Antibody Fv variants against an IDEAL domain-containing protein

The target was an IDEAL domain-containing protein from Bacillaceae: MENVKNHYKSLLLDYQEASRVFIETGRMSLLAYALERLEQFERKFIEAYSLEELLELQLELFPDGTLTTSEVI

The starting Fv, with each chain numbered sequentially, was: VH: EVQLVQSGAEVKKPGESLKISCKGSGYFFLWSFMAWVRQMPGKGLEWMGMINPFSGNTRYSPSFQGQVTISADKSITTAYLQWSSLKASDTAMYYCARIILATGGAMEYWGQGTLVTVSS VL: DIVMTQTPLSSPVTLGQPASISCRSSQSLEDENGNTYLSWLQQRPGQPPRLLIYKVSNRFSGVPDRFSGSGAGTDFTLKISRVEAEDVGVYYCMQDFENPRTFGGGTKVEIK

Structure prediction before any mutation:
């Protein structure tokens, strides 16, 4: 669990940085890669646990709400 | 389906403030961005800027930097475009567009537009 | 800023005949991974724009197969194989490569 949490945190930080670069430059390449890896982790996590547990993990890692808890359809 | 619903048409006088909105509904990706586009009467399209509604980070076209403010309220999936002091030259149609990353950052879904008329 | 130059300005077309619209960018729209970020939009009279083509040649969901995009580097083309009455409107190319996003000047397609 700690290794899973640390991995997810690193993916979220990579996405945060890639998002910042995308807003500044408009270039997709870094963001597309970061998002693909993040989606892959989240999908596997939801399969093993649940969406509710994923959202709890997000709040645990970034409790001030600096990352999105966007609706997933 | 993804829908972007913009606030209604506005008739204003020079010097007045204005804030128009764009609310997303339907299918919503975690990692989407919102853009604003201006179309002056009889003219083409102009990109004004974009926002990451999650972080609040914004980027303006140089032509619009300091002219408008783009903001968002992620809790209600709404982006805003606002002027502190309108000019007659701000008369235009204003579109919001959602960038969903599956298309490599294209403006996939567009709002219906908000007509802003500024006249004496 | 990347300048997008679109030709022709107006394209009157006989119903059922092909139309071809050209777009040129002032620099390459290709990134380090080989992806090229060029989109085509359609704006019918009185309507908001809608996405037709992304990344040069990919049709967006719900776009008829009579629309096709091609090109590379700085030269891009939108083709309508058989123009229908509903295709009347203004077509814009747009670069999604970097900020600020920029549009071509538009090409009006109309039935003659």
């Amino acid at each position: 669990m700690e290794n899973v949490k640390n991995h997810y945190k690193s993916l979220l930080l990579d996405y945060q940085e890639a998002s910042r670069v995308f807003i500044e430059t408009g270039r997709m390449s870094l963001l597309a890669y970061a998002l693909e890896r993040l989606e892959q982790f989240e999908r596997k996590f939801i399969e093993a646990y649940s969406l509710e547990e994923l959202l709890e993990l997000q709040l645990e890692l970034f409790p001030d709400g600096t990352l999105t808890t966007s609706e997933v359809i | 389906e993804v829908q972007l619903v913009q606030s209604g048409a506005e008739v204003k006088k020079p010097g007045e403030s204005l804030k128009i909105s764009c609310k997303g509904s339907g299918y919503f990706f975690l990692w989407s961005f919102m853009a604003w586009v201006r179309q002056m009467p009889g003219k083409g399209l102009e990109w004004m800027g974009m926002i990451n509604p999650f972080s609040g980070n914004t980027r303006y076209s140089p032509s619009f930097q300091g002219q408008v403010t783009i903001s968002a309220d992620k809790s209600i999936t709404t982006a805003y475009l606002q002027w502190s002091s309108l000019k007659a030259s701000d008369t235009a149609m204003y579109y919001c567009a959602r960038i969903i990353l599956a298309t490599g950052g294209a403006m996939e879904y567009w709002g219906q537009g908000t007509l802003v008329t500024v006249s004496s | 800023d990347i300048v997008m130059t679109q030709t022709p300005l107006s394209s009157p077309v006989t119903l059922g005949q092909p139309a071809s619209i050209s777009c040129r960018s002032s620099q390459s729209l290709e990134d380090e991974n080989g992806n090229t970020y060029l989109s085509w939009l359609q704006q019918r009279p009185g309507q908001p724009p809608r996405l037709l083509i992304y990344k040069v040649s990919n049709r967006f969901s719900g776009v008829p197969d009579r629309f096709s995009g091609s090109g590379a580097g700085t030269d891009f083309t939108l083709k309508i194989s058989r123009v229908e009455a509903e295709d009347v409107g203004v077509y814009y190319c747009m670069q999604d490569f970097e900020n600020p996003r920029t549009f071509g000047g538009g090409t009006k397609v109309e039935i003659k």

All structures and effects on binding described here were computed, not measured.

Trial 1. Heavy-chain Asn52Leu replaced a CDR-H2 residue that rested against target Ile23. The variant's predicted grip was looser than that of the template, meaning the best design so far, here the starting Fv. Leucine only grazed target Ser19 and Ile23, and new contacts from heavy-chain Phe54 to target Gln16 and Phe62 did not compensate. The smaller, polar asparagine probably fitted better beside this helix, and it was kept.

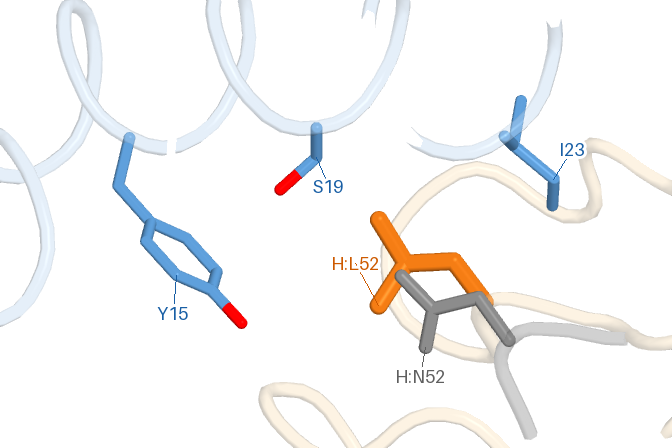
Heavy-chain Asn52Leu is shown with the old side chain in gray, the new one in orange and target Tyr15, Ser19 and Ile23 in blue. Here and below, any dashes link polar atoms that lie close in one sampled model; the text goes by what most predictions agree on, which may be fewer bonds.

Trial 2. Heavy-chain Phe33Leu exchanged a CDR-H1 ring that lay across target Ser19, Phe22, Ile23 and Leu31. Given this substitution, the variant was expected to fall short of the template in binding. Leucine held on to Phe22 alone, although heavy-chain Asn52 gained a hydrogen bond to target Ser19. This largely hydrophobic patch seemed to need the breadth of the ring.

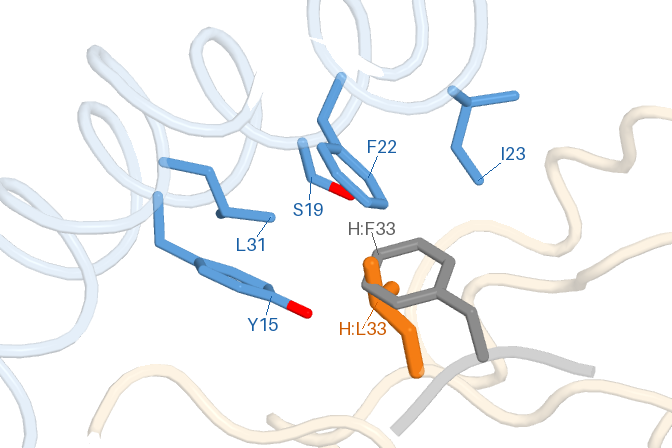
Heavy-chain Phe33Leu is shown with target Tyr15, Ser19, Phe22, Ile23 and Leu31.

Trial 3. Heavy-chain Asn57Ser shortened another CDR-H2 neighbor of target Ile23. With serine in place, modelled binding stayed about level, and the template stood. Serine still reached Ile23, while heavy-chain Asn52 let go of it and heavy-chain Tyr27, Trp31 and Leu101 picked up target Val72, Thr69 and Tyr15, respectively. The amide at position 57 appeared dispensable.

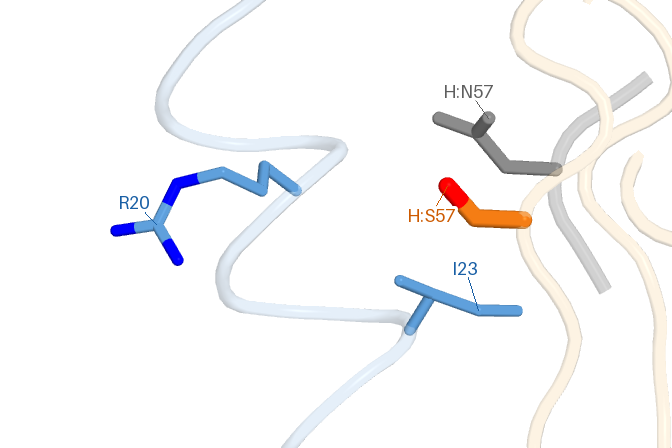
Heavy-chain Asn57Ser is shown beside target Arg20 and Ile23.

Trial 4. Light-chain Phe97Val removed a CDR-L3 ring that leaned on Arg27 in a target loop. Predicted affinity stayed about the same, so valine was not adopted. It merely brushed target Gly26 and Arg27; elsewhere, light-chain Glu32 settled against target Ser29 and heavy-chain Leu101 lost target Leu35. The ring's contact with the arginine was probably worth little.

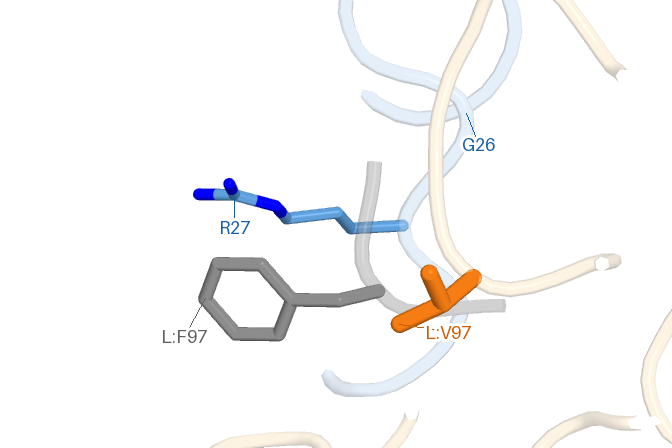
Light-chain Phe97Val is shown with target Gly26 and Arg27.

Trial 5. Heavy-chain Trp31Val + heavy-chain Leu101Trp + light-chain Asn99Arg altered CDR-H1, CDR-H3 and CDR-L3 together. Trp31 had touched target Tyr15, Leu38 and Thr68, and Leu101 had touched target Met28, Leu31 and Leu35. Asn99 had lain against target Thr25 and Gly26, hydrogen-bonding to the backbone of Ile23 and Thr25. Carrying all three substitutions, the Fv was predicted to bind far less readily. It could not be placed reliably on the target, so no new contacts could be read. Crowding by tryptophan or arginine was plausible, but neither was isolated.

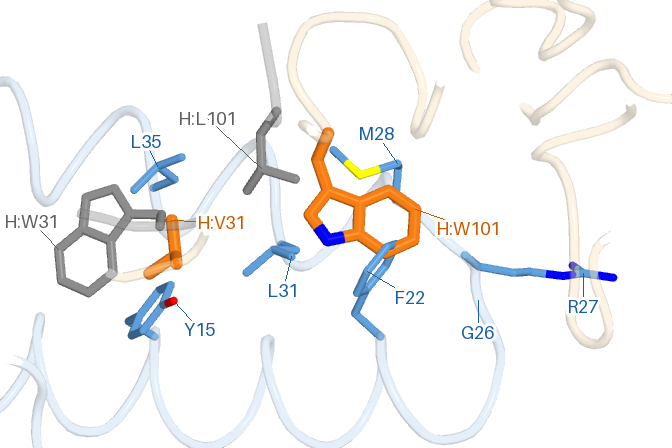
Heavy-chain Trp31Val + Leu101Trp are shown with the variant laid onto the template's pose, near target Tyr15, Phe22, Met28, Leu31 and Leu35.

Trial 6. Heavy-chain Phe33Leu + heavy-chain Gly105Asn + light-chain Asn99Phe changed the ring over target Phe22 and Ile23, a CDR-H3 glycine just within reach of target Met28, and the asparagine bonded to the target backbone. The modelled grip was far looser than the template's, and the binding geometry was left uncertain. Phe33Leu had been unfavorable alone; the larger drop suggested an added cost from one or both of its companions.

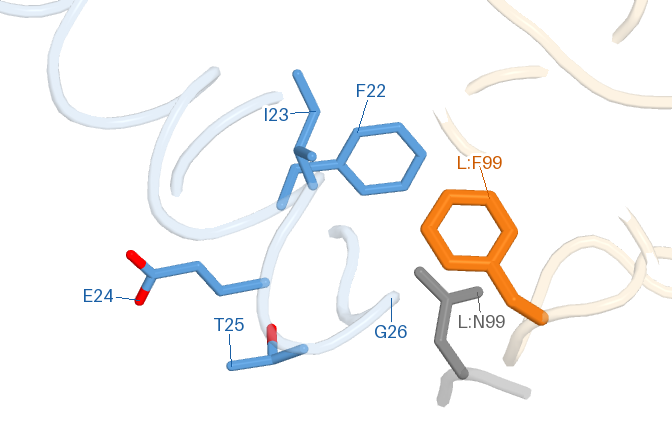
Light-chain Asn99Phe is shown with target Phe22, Ile23, Glu24, Thr25 and Gly26.

Trial 7. Light-chain Phe97His put a smaller, more polar ring where phenylalanine had met target Arg27. The variant was expected to roughly equal the template in binding and was not carried forward. Like valine, histidine made only glancing contact with target Gly26 and Arg27, which again suggested a tolerant position.

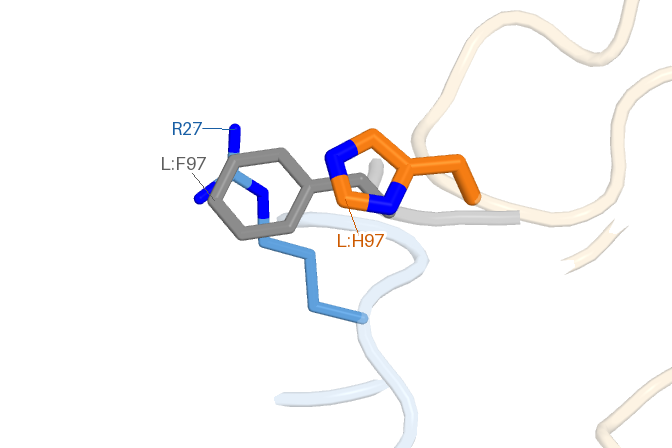
Light-chain Phe97His is shown beside target Arg27.

Trial 8. Heavy-chain Gly105Glu added an acidic side chain where glycine had skimmed target Met28. With glutamate in place, computed binding fell. Its contact with Met28 remained marginal, the salt bridge to target Arg27 passed from light-chain Glu98 to light-chain Glu32, and heavy-chain Asn52 lost target Ile23. The added bulk or charge may have disturbed the surrounding interface without finding a partner of its own.

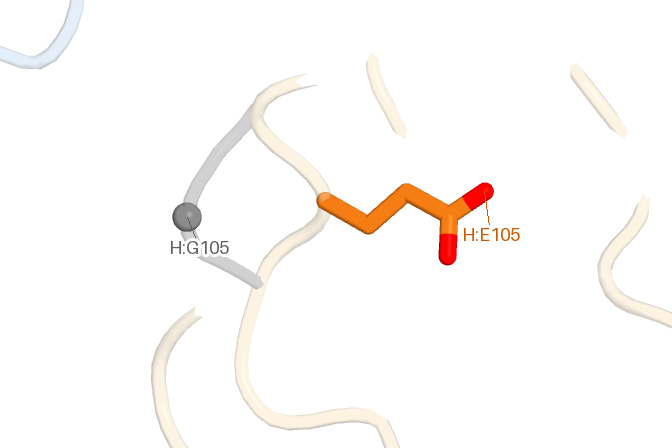
Heavy-chain Gly105Glu is shown with the old binder laid onto the new pose and no target residue near enough to draw.

Trial 9. Heavy-chain Phe33Met + light-chain Glu32Leu + light-chain Arg101Gln replaced the ring over target Phe22 and Ile23 along with two charged residues. Glu32, in CDR-L1, had hydrogen-bonded to target Ser29, while Arg101, in CDR-L3, had rested on target Gly26 and bonded to its backbone. Predicted affinity went down sharply, and no trustworthy model of the complex emerged. Loss of both aromatic packing and hydrogen bonds could account for this, though their shares could not be separated.

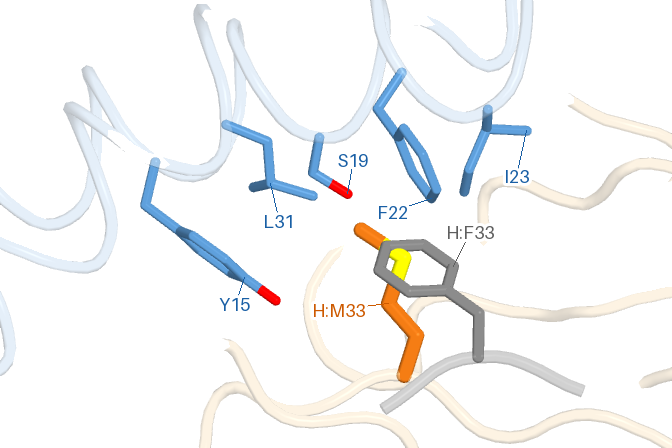
Heavy-chain Phe33Met is shown with target Tyr15, Ser19, Phe22, Ile23 and Leu31.

Trial 10. Heavy-chain Arg59Trp replaced a CDR-H2 arginine that lay along target Ile23 and Glu24 and formed a salt bridge with the latter. The Fv was predicted to bind much as before, and arginine stayed in the template. Tryptophan covered the same residues and hydrogen-bonded to the Glu24 backbone. Apparently the salt bridge was replaceable when a large side chain preserved the packing.

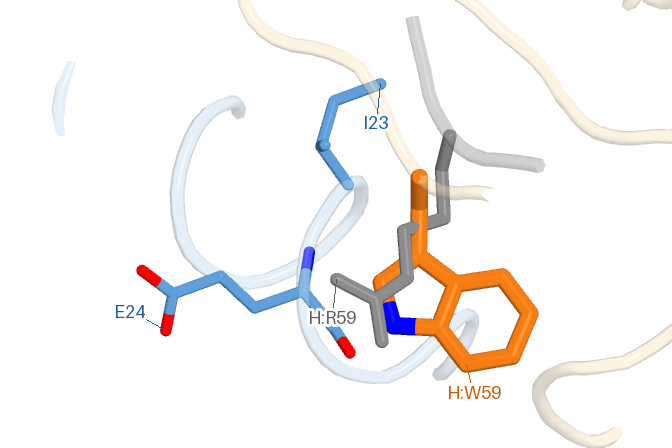
Heavy-chain Arg59Trp is shown against target Ile23 and Glu24.

Trial 11. Heavy-chain Leu101Val shortened the CDR-H3 residue seated on target Met28, Leu31 and Leu35. The variant's predicted grip was tighter, and it became the template. Valine kept those contacts and added target Ala32, while heavy-chain Ile99 came against target Phe22. A more compact hydrophobic side chain probably let the loop sit more snugly on this helical face.

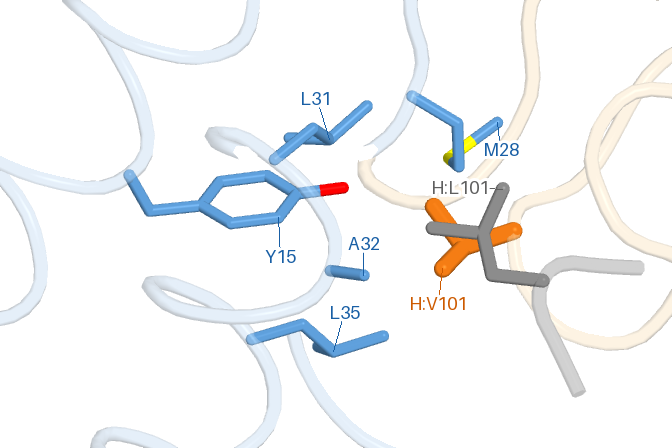
Heavy-chain Leu101Val is shown with target Tyr15, Met28, Leu31, Ala32 and Leu35.

Trial 12. Heavy-chain Ile99Leu moved the branch point of the CDR-H3 side chain that now met target Phe22. Given this substitution, the variant was expected to bind about as well as the template, which was retained. Leucine also met Phe22, although light-chain Arg101 lost its own contact with that ring. Either aliphatic shape seemed adequate.

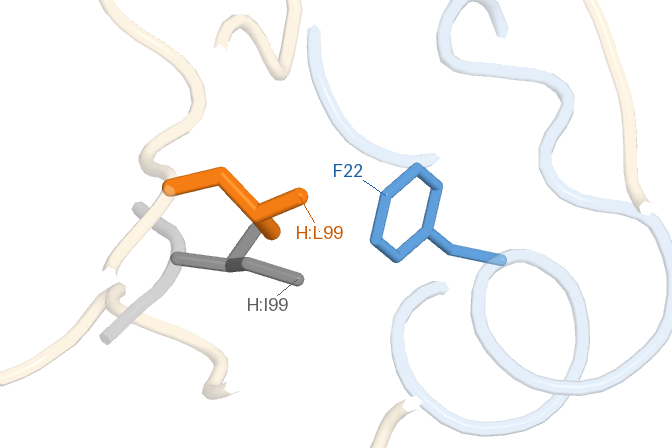
Heavy-chain Ile99Leu is shown beside target Phe22.

Trial 13. Heavy-chain Arg59Met + light-chain Glu32His + light-chain Asn99Thr changed three polar residues. Arg59 had touched target Ile23 and held Glu24 through both a salt bridge and a backbone hydrogen bond. Glu32 had bonded to target Ser29, and Asn99 to the target backbone at Ile23 and Thr25. With these substitutions in place, modelled binding fell steeply, and the Fv had no dependable orientation on the target. Since position 59 had accepted tryptophan, the light-chain substitutions were the likelier cause, but none of the three was tested alone.

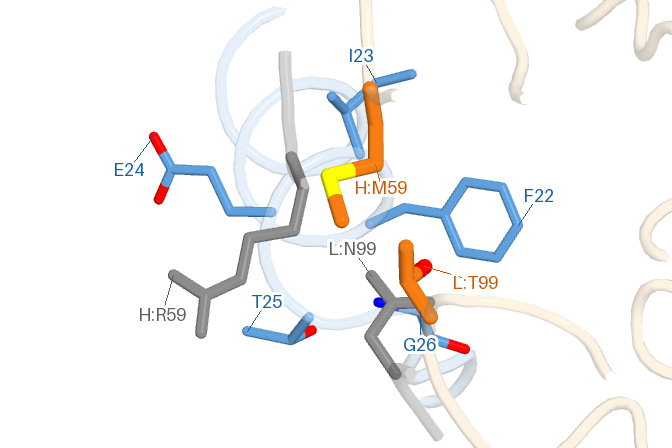
Light-chain Asn99Thr + heavy-chain Arg59Met are shown with target Phe22, Ile23, Glu24, Thr25 and Gly26.

Trial 14. Heavy-chain Val101Pro put a cyclic residue where valine touched target Met28, Leu31, Ala32 and Leu35. Predicted affinity was essentially unchanged, and valine remained. Proline engaged only Leu31 and Leu35, so the Ala32 contact was unlikely to be the whole of valine's advantage over leucine. Compactness, which valine and proline share, fitted the results better.

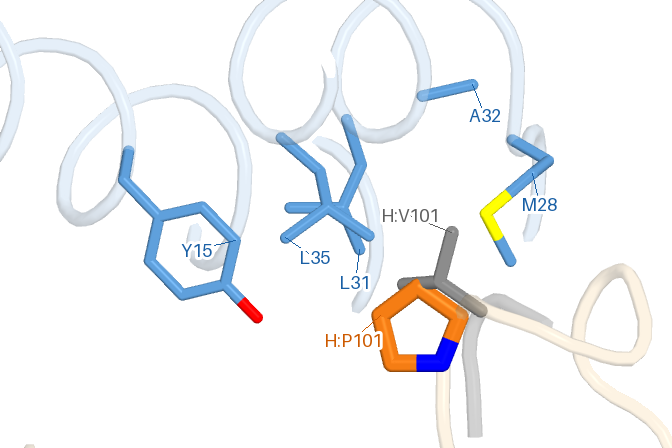
Heavy-chain Val101Pro is shown with target Tyr15, Met28, Leu31, Ala32 and Leu35.

Trial 15. Heavy-chain Trp31Val, this time alone, removed an indole that lay against target Tyr15 and Leu35 in the current template. The Fv was predicted to bind about as readily as before, leaving the template unchanged. Valine gave up those helical contacts and touched target Ser70 instead. For all its size, tryptophan seemed to contribute little, and its loss alone was unlikely to explain trial 5.

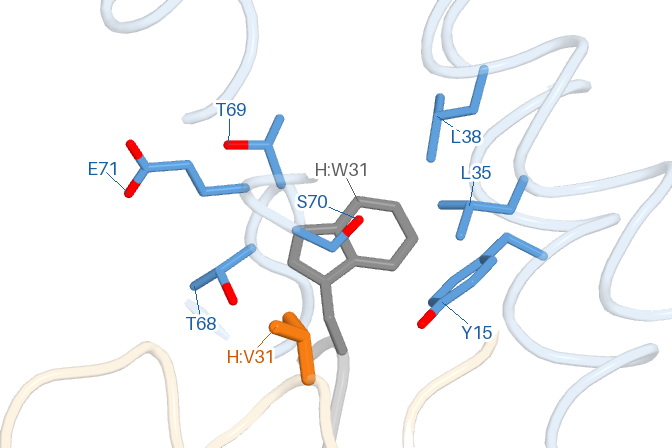
Heavy-chain Trp31Val is shown with target Tyr15, Leu35, Leu38 and the stretch from Thr68 to Glu71.

Trial 16. Heavy-chain Ile51Glu introduced a charge at a CDR-H2 position that scarcely reached target Ile23. The computed grip was neither appreciably tighter nor looser, and isoleucine was kept. Glutamate was just as peripheral, while heavy-chain Phe54 gained a contact with target Gln16. The position probably had too little contact with the target for its chemistry to matter much.

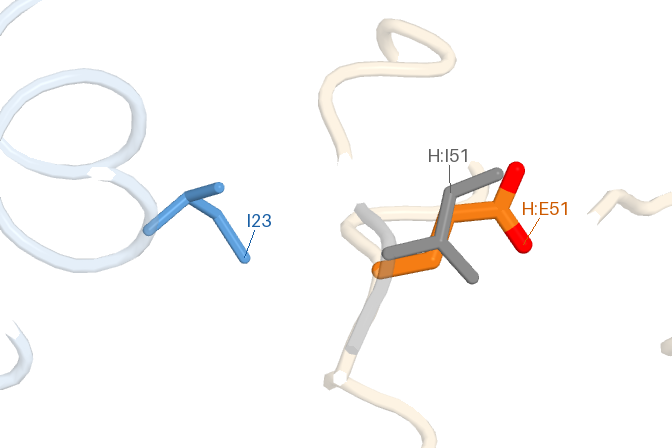
Heavy-chain Ile51Glu is shown with target Ile23.

Trial 17. Heavy-chain Trp31Arg swapped the indole on target Tyr15 and Leu35 for a long, positively charged side chain. Given this substitution, the variant was expected to surpass the template in binding, and it took over that role. Arginine ran along target Tyr15 and Leu38 and formed a salt bridge with Glu42, while heavy-chain Tyr27 gained a contact with target Glu71. As tryptophan and valine had been interchangeable, the charge pair was the likely advantage, with arginine's aliphatic stem still suiting the hydrophobic surface on the way to it.

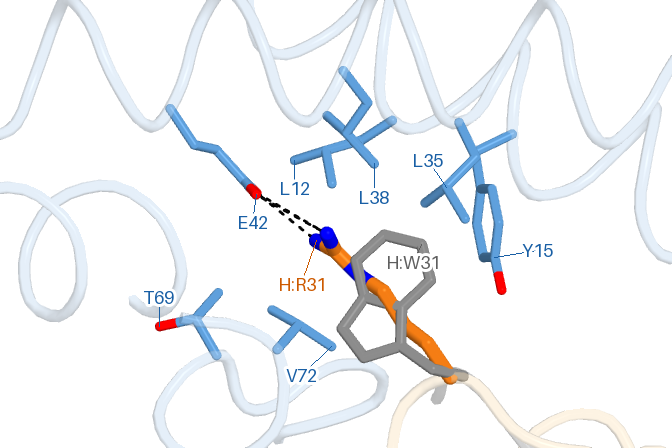
Heavy-chain Trp31Arg is shown among target residues including Tyr15, Leu35, Leu38 and Glu42.

Trial 18. Heavy-chain Phe28Asn + Phe54Ala + Glu108Asp changed one residue in each heavy-chain CDR. Phe28 and Phe54 had made only faint contact with target Glu71 and Thr66, respectively, and Glu108 had no consistent partner on the target. With all three substitutions in place, predicted binding rose, and the variant became the template. Asn28 rested on target Thr69, Ala54 stayed at the fringe of Thr66, Asp108 remained unengaged, and heavy-chain Tyr27 lost its packing against target Glu71. Shedding underused rings beside this target loop may have helped, but the contacts did not clearly explain the gain, and no single substitution could be credited.

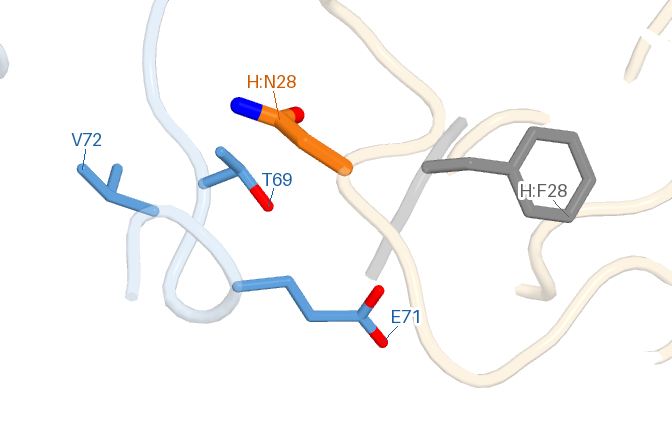
Heavy-chain Phe28Asn is shown with target Thr69, Glu71 and Val72.

The best design overall came from trial 18, carried heavy-chain Phe28Asn + Trp31Arg + Phe54Ala + Leu101Val + Glu108Asp with an unchanged light chain, and was predicted to bind far better than the starting Fv, through a confidently modelled interface: VH: EVQLVQSGAEVKKPGESLKISCKGSGYNFLRSFMAWVRQMPGKGLEWMGMINPASGNTRYSPSFQGQVTISADKSITTAYLQWSSLKASDTAMYYCARIIVATGGAMDYWGQGTLVTVSS VL: DIVMTQTPLSSPVTLGQPASISCRSSQSLEDENGNTYLSWLQQRPGQPPRLLIYKVSNRFSGVPDRFSGSGAGTDFTLKISRVEAEDVGVYYCMQDFENPRTFGGGTKVEIK

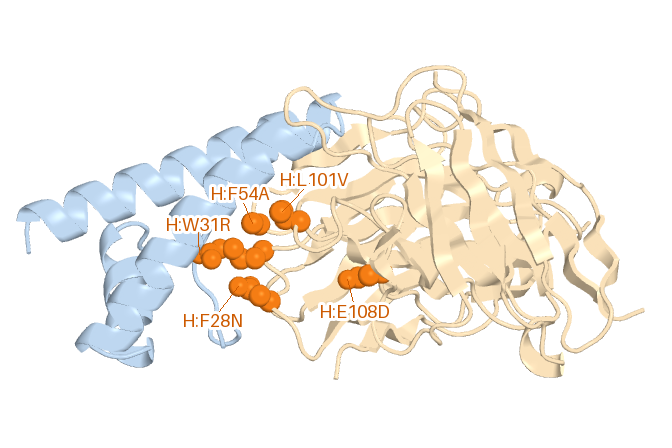
The whole final complex is shown with the target in pale blue, the binder in pale orange and the side chains that differ from the start as orange spheres.

The predictions favored a binder that covered the target's hydrophobic helical surface with side chains of well-matched size. Heavy-chain position 33 did best with an aromatic ring across target Ser19, Phe22, Ile23 and Leu31, supported by heavy-chain Met50, a small polar Asn52 and an aliphatic residue at 99. Heavy-chain position 101 suited a compact nonpolar residue, valine or proline, against target Leu31 and Leu35. At heavy-chain position 31, the preference was for arginine, long enough to cross target Tyr15 and Leu38 and pair with Glu42.

The favored designs also kept the light chain's polar contacts, with Asn99 and Arg101 bonding to the target backbone between Ile23 and Gly26, Glu32 to target Ser29 and Glu98 to target Arg27. Every large predicted loss included a change to light-chain Asn99 or Arg101, though always alongside other substitutions. Light-chain position 97 and heavy-chain positions 51, 57 and 59 tolerated the alternatives tried, and the rings at heavy-chain 28 and 54 were not needed. The predictions argued against leucine at heavy-chain 33 or 52, glutamate in place of heavy-chain Gly105, and combinations that disturbed the light-chain hydrogen bonds together with heavy-chain contacts.